Fitting a nanobody to the toxin CcdB

A lone tyrosine is the only aromatic residue in the site that concerns us on the toxin CcdB from Devosia. It sits on a strand, in a patch that also holds valines, leucines and loops bearing aspartates.

The target sequence is: MARYDVRSSADGYLYVEVQADILDQLNTRVVIPLMSLDVAPVPAGRLNPIIRVADVPLSLVTQYLAAVRASTLGPVVGSVAHEQDRISLALDMLLKGY

The starting nanobody is: QVQLQESGGGLVQAGGSLRLSCATSTHLSDSTVMAWFRQAPGKEREFVAVLIPILDTIDYANSVKNRFTISRDNAKNTVYLQMNSLKPEDTAVYYCAAGRRLDGYREEERYDNWGQGTQVTVSS

A model of the two together, with the target as the first chain:
């Protein structure tokens, strides 16, 4: 389990793990959904960067951030670590407003 | 652990058509990457087509674009490759593959499960 791993889910969404790796002993994980543009809320600037997975544009819906039990996450299907700066700015927007 | 079995190969004249089937032993989730690869005599295995349901993605190698169509039938646990306008260059063993990773789907190393292959021979 690693920060920026992309997990699949039976609900048909992809989730990005945003929890720091040093906290991987916790039984919970903090995740943000990646949603297709036809179902996501209208992207709001730095809050909702468009992140490409296998060349498909998806919205990081940062305001849907959630804590889930680690045992409920589906398998790792990819990573968005290469977008870490944009994801960090989105989290800053959510949590700090700047 | 998922088993894949290809069928539908054979001998066909250039310009003809074939449909390959890949039967799977279990229902595949929408996050499963399903692909076709082929290997001609004396050549390395090469990417042909991919279907990724969770991303609503279908992609093809340039050499087969507009002639081949990948599809699936969830009720039958089967993935198809419709091959039209076949050329002698399409002669190869065709393999069905399944993988978990969404990135790098053109690379054979990303696939965890492979079928045994079915021979397609296109005569001139």
């Amino acid at each position: 389990m690693a920060r920026y791993d992309v997990r699949s889910s039976a609900d048909g969404y992809l989730y990005v793990e945003v929890q720091a790796d040093i906290l991987d002993q916790l039984n919970t994980r903090v995740v943000i959904p990646l949603m297709s543009l036809d179902v996501a809320p209208v992207p709001a600037g730095r809050l909702n960067p468009i992140i490409r997975v296998a060349d498909v544009p998806l919205s990081l819906v940062t305001q849907y951030l959630a804590a889930v039990r680690a045992s409920t996450l589906g398998p790792v299907v990819g990573s968005v670590a290469h977008e870490q700066d944009r994801i960090s700015l989105a989290l800053d927007m959510l949590l700090k407003g700047y | 652990q998922v088993q894949l079995q290809e069928s539908g190969g054979g001998l066909v004249q250039a310009g003809g058509s074939l449909r390959l089937s890949c039967a799977t032993s279990t229902h595949l989730s929408d996050s499963t990457v399903m692909a076709w690869f082929r290997q001609a005599p004396g050549k390395e295995r090469e990417f042909v087509a991919v279907l990724i349901p969770i991303l609503d993605t279908i992609d093809y190698a340039n050499s087969v674009k507009n002639r081949f169509t990948i599809s699936r039938d969830n009720a039958k646990n089967t993935v198809y490759l419709q091959m039209n306008s076949l050329k002698p260059e399409d002669t190869a063993v065709y393999y069905c593959a399944a993988g978990r990773r969404l990135d790098g789907y053109r690379e054979e190393e990303r696939y965890d499960n492979w079928g045994q292959g079915t021979q397609v021979t296109v005569s001139s």

Every structure and outcome here is a computer prediction of how the proteins bind, and nothing is measured. Numbering is sequential along each chain, with no antibody scheme. All mutations are in the nanobody, whose binding loops are CDR1, CDR2 and CDR3. Each variant is built on, and compared with, the best design so far, initially the starting nanobody.

What happens when CDR3 takes p.Leu102Asp + p.Asp103Thr, shifting a negative charge by one position? The starting design has no reliable pose, so neither old residue has known contacts. The variant is computed to be unfavorable, and its own placement is uncertain.

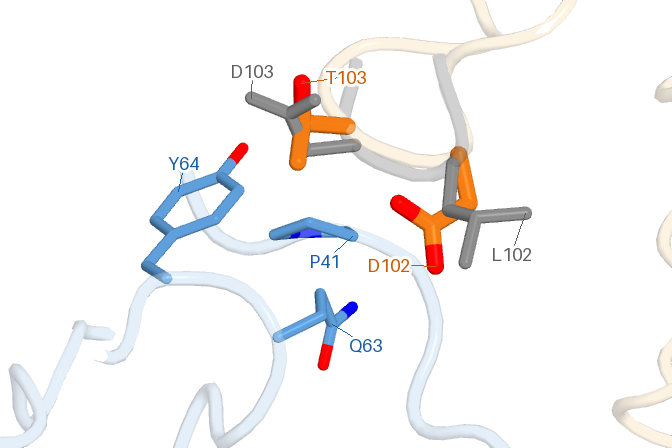
The p.Leu102Asp + p.Asp103Thr close-up lays the old binder onto the new pose, with old side chains gray, new ones orange, and target Pro41, Gln63 and Tyr64 blue. Only one of the repeated predictions is pictured each time, with dashes for its possible hydrogen bonds; the description keeps to bonds found in a majority of the models.

How about p.Arg101Asn + p.Leu102Ile, which removes a positive charge from CDR3 and moves leucine's branch nearer the backbone? The pair is computed to be unfavorable, with no dependable pose to explain why.

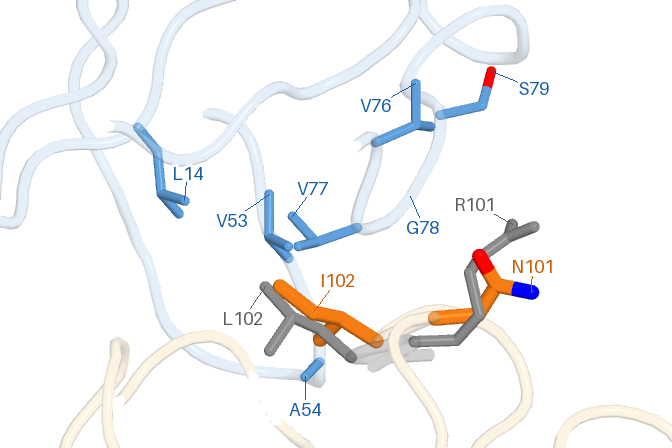
Here p.Arg101Asn + p.Leu102Ile appears with target Leu14, Val53, Val76 and Val77.

Does a more acidic CDR3 help, through p.Arg101Ser + p.Leu102Glu? Trading arginine and leucine for a small hydroxyl and a carboxylate is computed to be unfavorable. The nanobody finds no settled position.

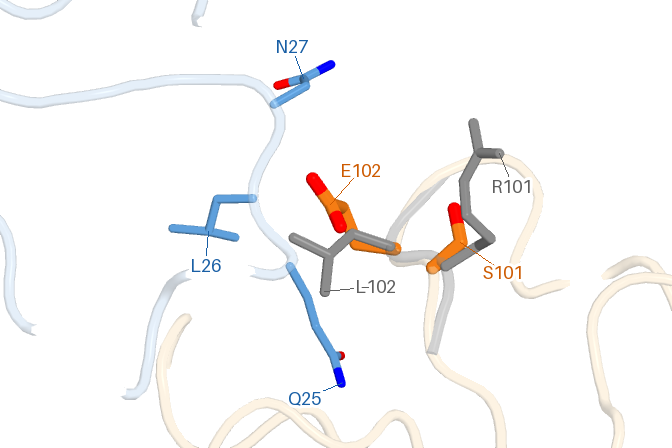
With the old binder overlaid on the new pose, p.Arg101Ser + p.Leu102Glu is shown by target Gln25, Leu26 and Asn27.

What if Arg101 stays and CDR2 changes shape, in p.Leu55Ile + p.Leu102Glu? Replacing these two leucines is also computed to be unfavorable, and no contacts can be trusted before or after.

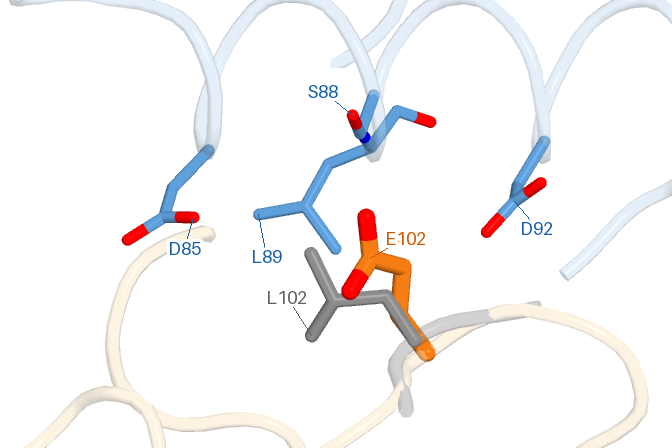
An overlay of the old binder on the new pose shows p.Leu102Glu with target Asp85, Ser88, Leu89 and Asp92.

Would the opposite charge serve, with p.Leu102Lys + p.Asp103Thr? This more positive CDR3 is computed to be unfavorable, and its docking remains unresolved.

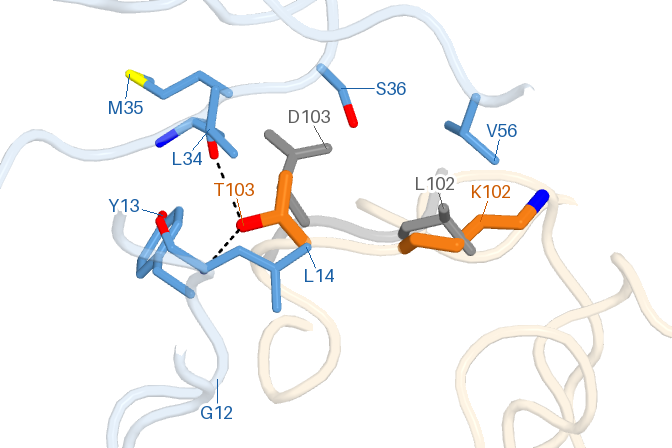
Target Tyr13, Leu14, Leu34 and Ser36 accompany p.Leu102Lys + p.Asp103Thr, with the old binder laid onto the new pose.

Can rings do the job, as in p.Arg101His + p.Leu102Phe? They offer broad, flat surfaces for packing, but the variant is computed to be unfavorable and yields no credible pose.

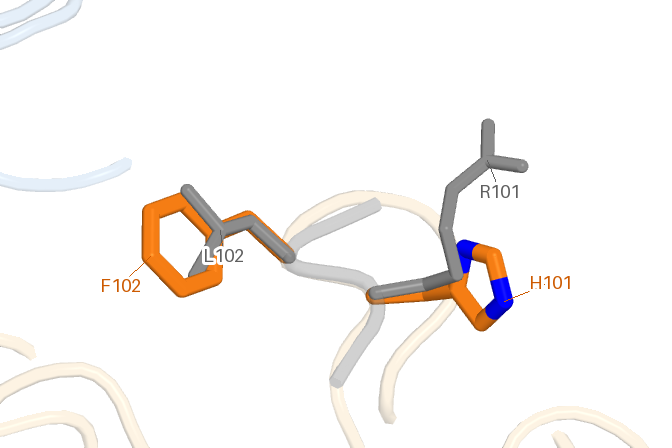
The old binder is overlaid on the new pose for p.Arg101His + p.Leu102Phe, with no target residue near enough to draw.

What follows from p.Ile54Thr + p.Tyr105Pro, which makes CDR2 more polar and restricts the CDR3 backbone? The combination is computed to be unfavorable. Without a reliable interface, we cannot say which mutation matters.

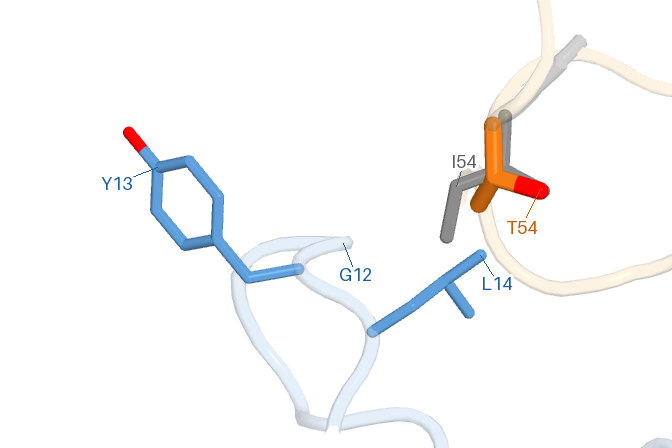
The p.Ile54Thr mutation is drawn with target Gly12, Tyr13 and Leu14.

Do smaller hydrophobic side chains suit the two loops, in p.Leu55Val + p.Leu102Val? Shortening both leucines is computed to be unfavorable, and the nanobody's position stays in doubt.

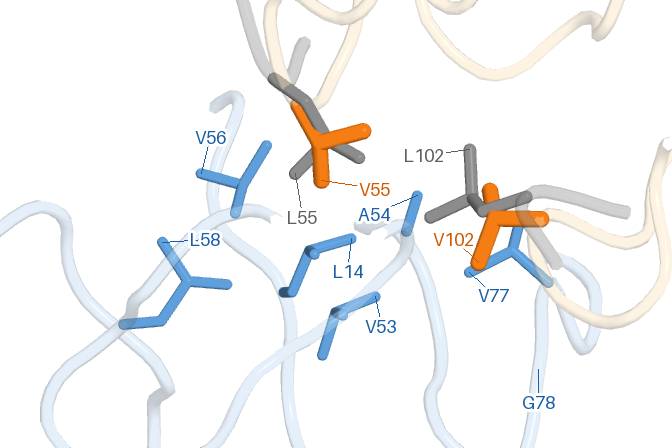
Target Leu14, Val53, Val56 and Val77 are shown with p.Leu55Val + p.Leu102Val.

How does p.Ile54Thr + p.Leu102Phe fare, pairing a hydroxyl in CDR2 with a ring in CDR3? It is computed to be unfavorable, again without a trustworthy pose.

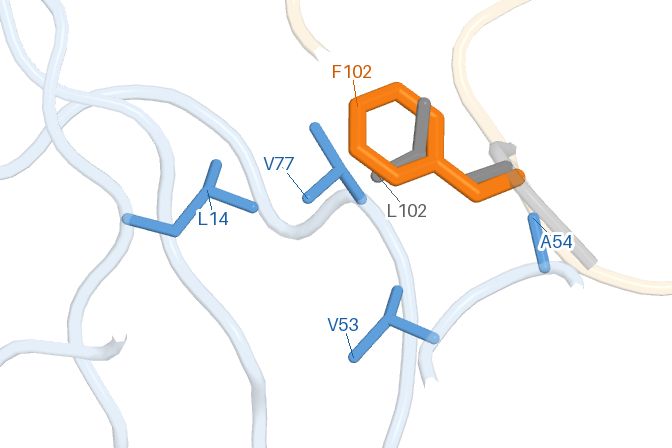
This view shows p.Leu102Phe with target Leu14, Val53, Ala54 and Val77.

What does p.Arg101Lys do alone, keeping the charge while exchanging a guanidinium for an amine? Even this conservative mutation is computed to be unfavorable. No defined contacts account for it.

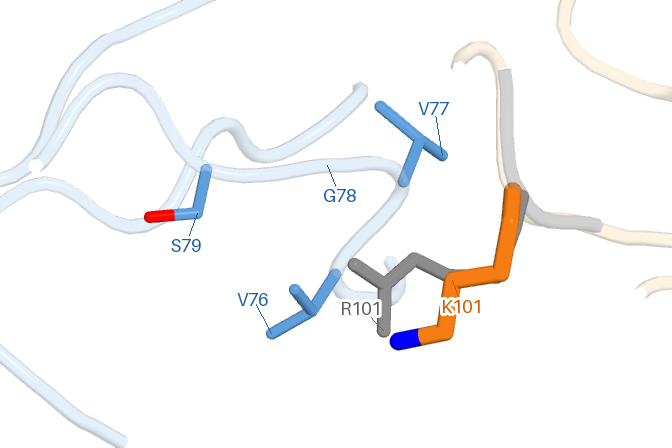
The p.Arg101Lys mutation appears beside target Val76, Val77, Gly78 and Ser79.

Is there room for large aromatics, with p.Arg101Trp + p.Leu102Tyr? The bulkier CDR3 is computed to be unfavorable and cannot be placed with confidence. The starting nanobody remains the best design so far.

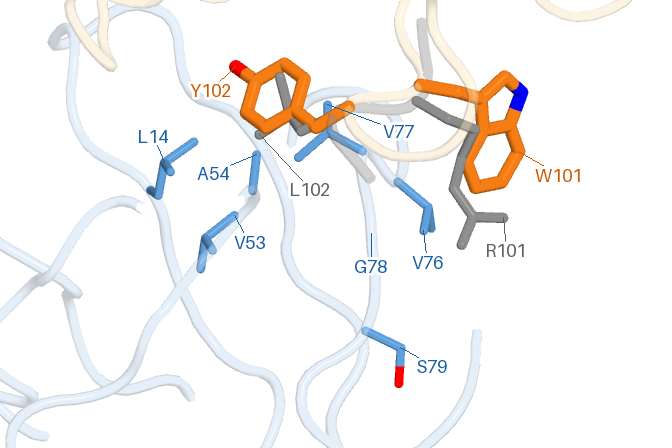
Here p.Arg101Trp + p.Leu102Tyr is drawn with target Leu14, Val53, Val76 and Val77.

What about p.Thr57Lys, which puts a long, charged side chain in place of a short CDR2 residue with no assignable contacts? It is computed to be strongly favorable and is carried forward. A confident pose appears, in which binder Lys57 hydrogen-bonds to the backbone of target Ala54 and rests against target Val56. A backbone carbonyl can accept a hydrogen bond while a nearby valine shelters the carbons of the donor's side chain. Threonine, short and branched at its base, may lack the reach to do the same.

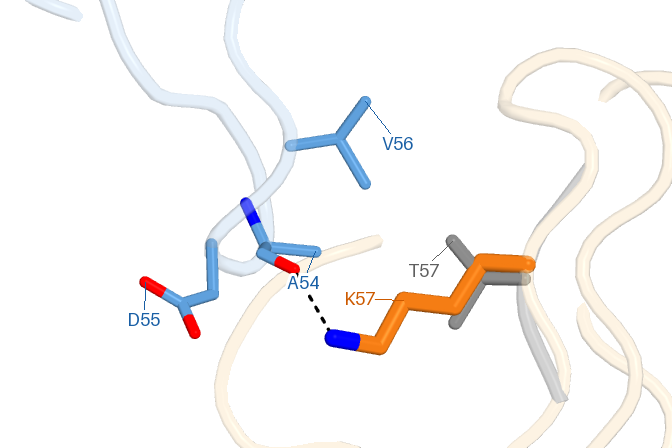
The p.Thr57Lys mutation is shown with target Ala54, Asp55 and Val56.

Can shorter, neutral residues stand in, with p.Lys57Asn + p.Arg100Thr? Lys57 engages target Ala54 and Val56, while Arg100 in CDR3 lies against target Pro75. The variant is computed to be unfavorable. Asn57 preserves both the hydrogen bond and the packing, but Thr100 leaves Pro75 and only grazes target Val76 and Val77. Losing the proline contact is a plausible cause, though the paired mutations cannot be separated.

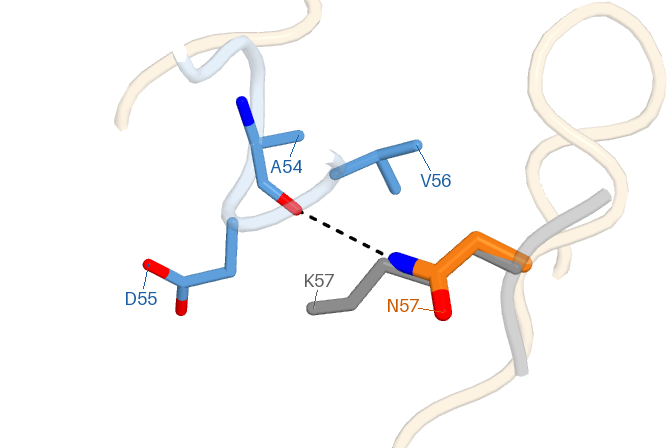
Target Ala54, Asp55 and Val56 are drawn around p.Lys57Asn.

What comes of p.Ile54Pro + p.Arg101Val? Binder Ile54 sits against target Gly12 and Leu14, and binder Arg101 against target Val77. This pair is computed to be strongly unfavorable, and the defined pose is lost. Proline may distort CDR2, and valine may be a poor substitute for arginine's long side chain. Either or both could be responsible.

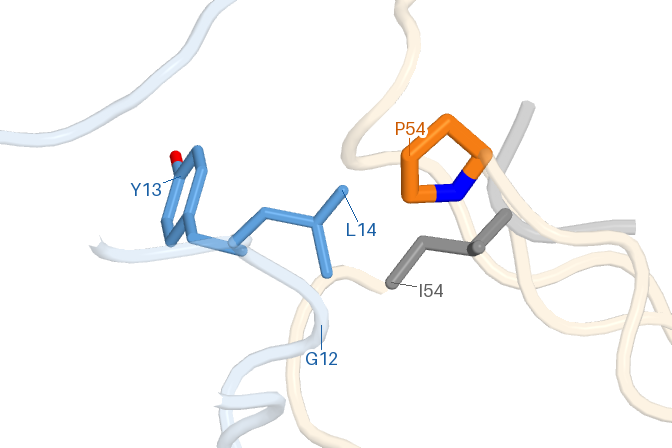
This close-up shows p.Ile54Pro with target Gly12, Tyr13 and Leu14.

How are two amides received, in p.Ile52Gln + p.Leu102Gln? Ile52 in CDR2 just brushes target Ala54. Leu102 nestles among target Leu14, Val53 and Val77, and its backbone hydrogen-bonds to that of Val77. The change is computed to be strongly unfavorable, leaving no dependable pose. Position 102 is the likelier cause, because burying an amide among hydrocarbon side chains costs it its hydrogen bonds to water. That fits the earlier losses with Leu102 replaced, although none changes it alone.

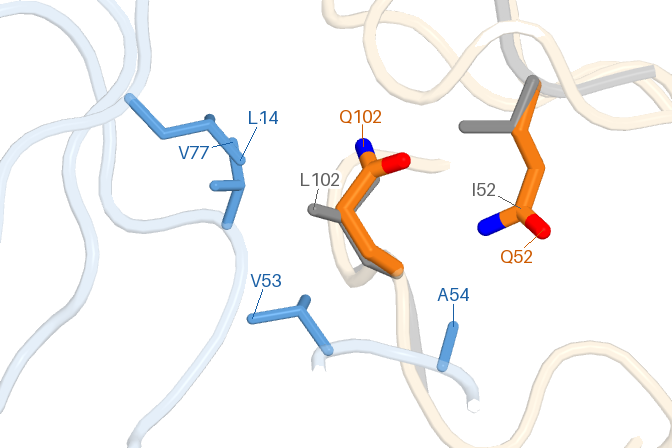
Here p.Ile52Gln + p.Leu102Gln appears with target Leu14, Val53, Ala54 and Val77.

Where does p.Ser31Asp + p.Tyr105Ile lead? Ser31 in CDR1 lightly touches target Ser8 and Val77, and Tyr105 in CDR3 leans on target Ala54. Together the mutations are computed to be unfavorable. Asp31 packs against target Ser8 and hydrogen-bonds to it, but Ile105 keeps no lasting contact. The new bond probably fails to repay the loss of the ring's packing, or the cost of partly burying a charge.

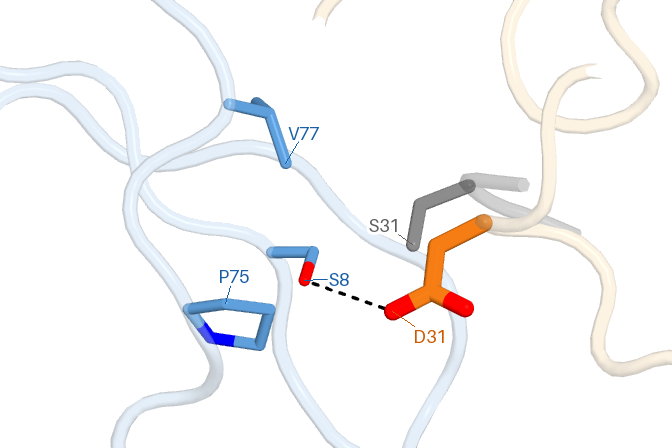
The p.Ser31Asp mutation is drawn with target Ser8, Pro75 and Val77.

Does the position of a branch matter, in p.Leu55Ile alone? Leu55 in CDR2 spans target Val53, Val56 and Leu58. The swap is computed to be roughly neutral, and leucine stays. Ile55 packs only against Val56, so the shrinking contact does not explain the unchanged result. This position may tolerate some variation in hydrophobic shape.

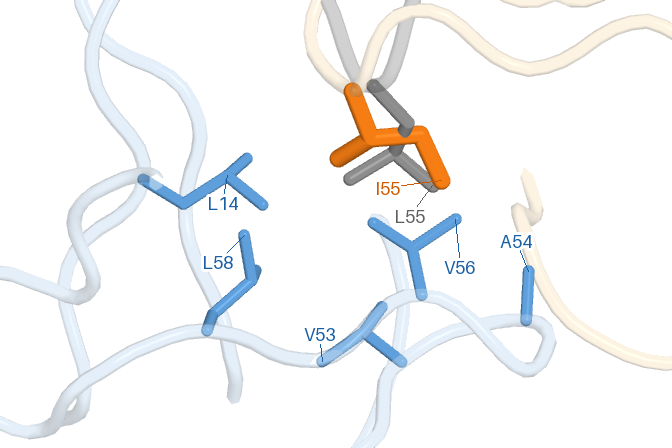
Target Val53, Val56 and Leu58 are among the residues shown with p.Leu55Ile.

What should we expect from p.Thr32Ser + p.Arg101Lys? Thr32 in CDR1 has no persistent contact, while Arg101 rests on target Val77. The variant is computed to be favorable and becomes the best design so far. Ser32 likewise makes no steady contact and Lys101 merely skims target Val76 and Val77, but binder Asp103 gains a hydrogen bond to the backbone of target Ala54. The mutated residues' own contacts do not explain the gain, so perhaps CDR3 settles differently. Since p.Arg101Lys alone is unfavorable in the starting design, its effect may depend on Ser32 or Lys57, or the benefit may come from Ser32.

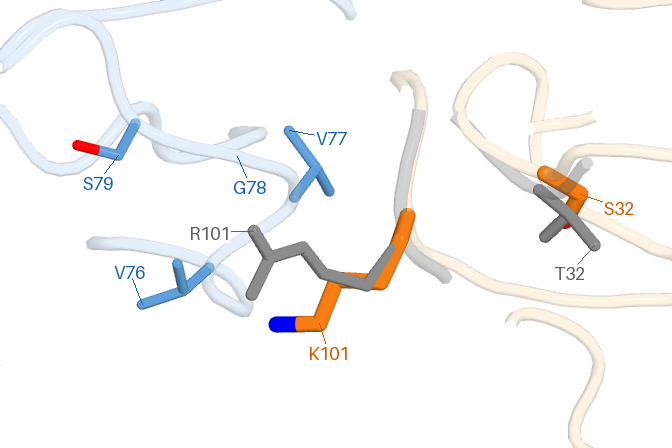
This view of p.Thr32Ser + p.Arg101Lys includes target Val76, Val77, Gly78 and Ser79.

What if CDR2 gains an arginine while CDR3 loses one, through p.Asp56Arg + p.Arg100Leu? Binder Asp56 has no stable partner on the target, and Arg100 lies against target Pro75. The pair is computed to be favorable, and both mutations are kept. Arg56 hydrogen-bonds to target Ser36 and forms a salt bridge with target Asp38. Leu100 retains the packing on Pro75, and binder Lys101 gains a hydrogen bond to the backbone of target Val76. Reversing the charge near an acidic loop plausibly helps. Position 100 seems to need enough hydrocarbon to reach the proline, which arginine and leucine supply and threonine does not. Neither mutation can take sole credit.

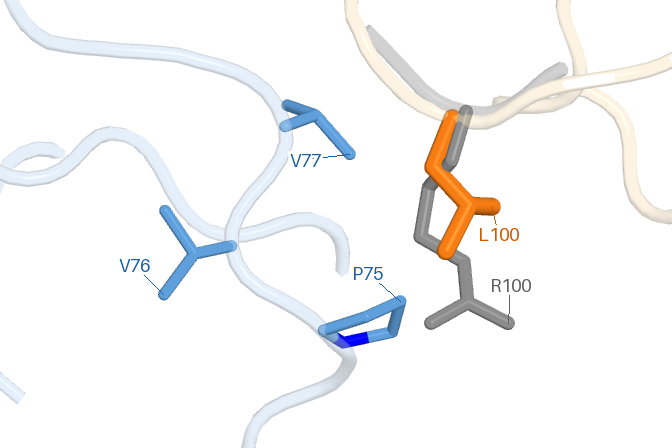
The p.Arg100Leu mutation appears with target Pro75, Val76 and Val77.

The best design overall carries p.Thr32Ser + p.Asp56Arg + p.Thr57Lys + p.Arg100Leu + p.Arg101Lys. It is computed to be far more favorable than the start, with a confidently predicted interface.

Its sequence is: QVQLQESGGGLVQAGGSLRLSCATSTHLSDSSVMAWFRQAPGKEREFVAVLIPILRKIDYANSVKNRFTISRDNAKNTVYLQMNSLKPEDTAVYYCAAGLKLDGYREEERYDNWGQGTQVTVSS

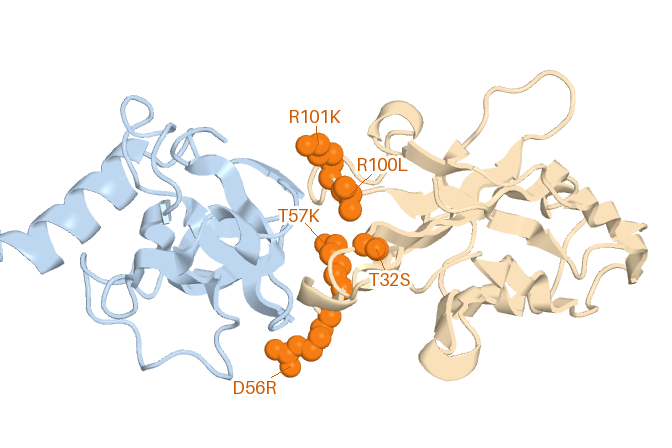
The whole final complex shows the target in pale blue and the binder in pale orange, with side chains that differ from the start as orange spheres.

What, then, does this target want? The predictions favor hydrophobic side chains against its strands: binder Ile54 on target Gly12, Tyr13 and Leu14, binder Leu55 on target Val53, Val56 and Leu58, and binder Leu102 among target Leu14, Val53 and Val77, with a backbone bond to Val77. Isoleucine does about as well at 55. On the target's loops, they favor leucine at binder position 100 against Pro75 and tyrosine at 105 against Ala54.

Around that packing, the predictions favor polar side chains with suitable reach. Lysine at 57, bonding to the backbone of target Ala54, has the clearest support, because its large gain comes from a single mutation. Arginine at 56 complements target Ser36 and Asp38, while binder Lys101 and Asp103 bond to the target backbone at Val76 and Ala54, respectively.

The predictions discourage replacing Leu102, putting proline or threonine at 54, shortening 100 to threonine and giving up the ring at 105. Each of those cautions rests on paired mutations, so the blame on any one position remains an inference.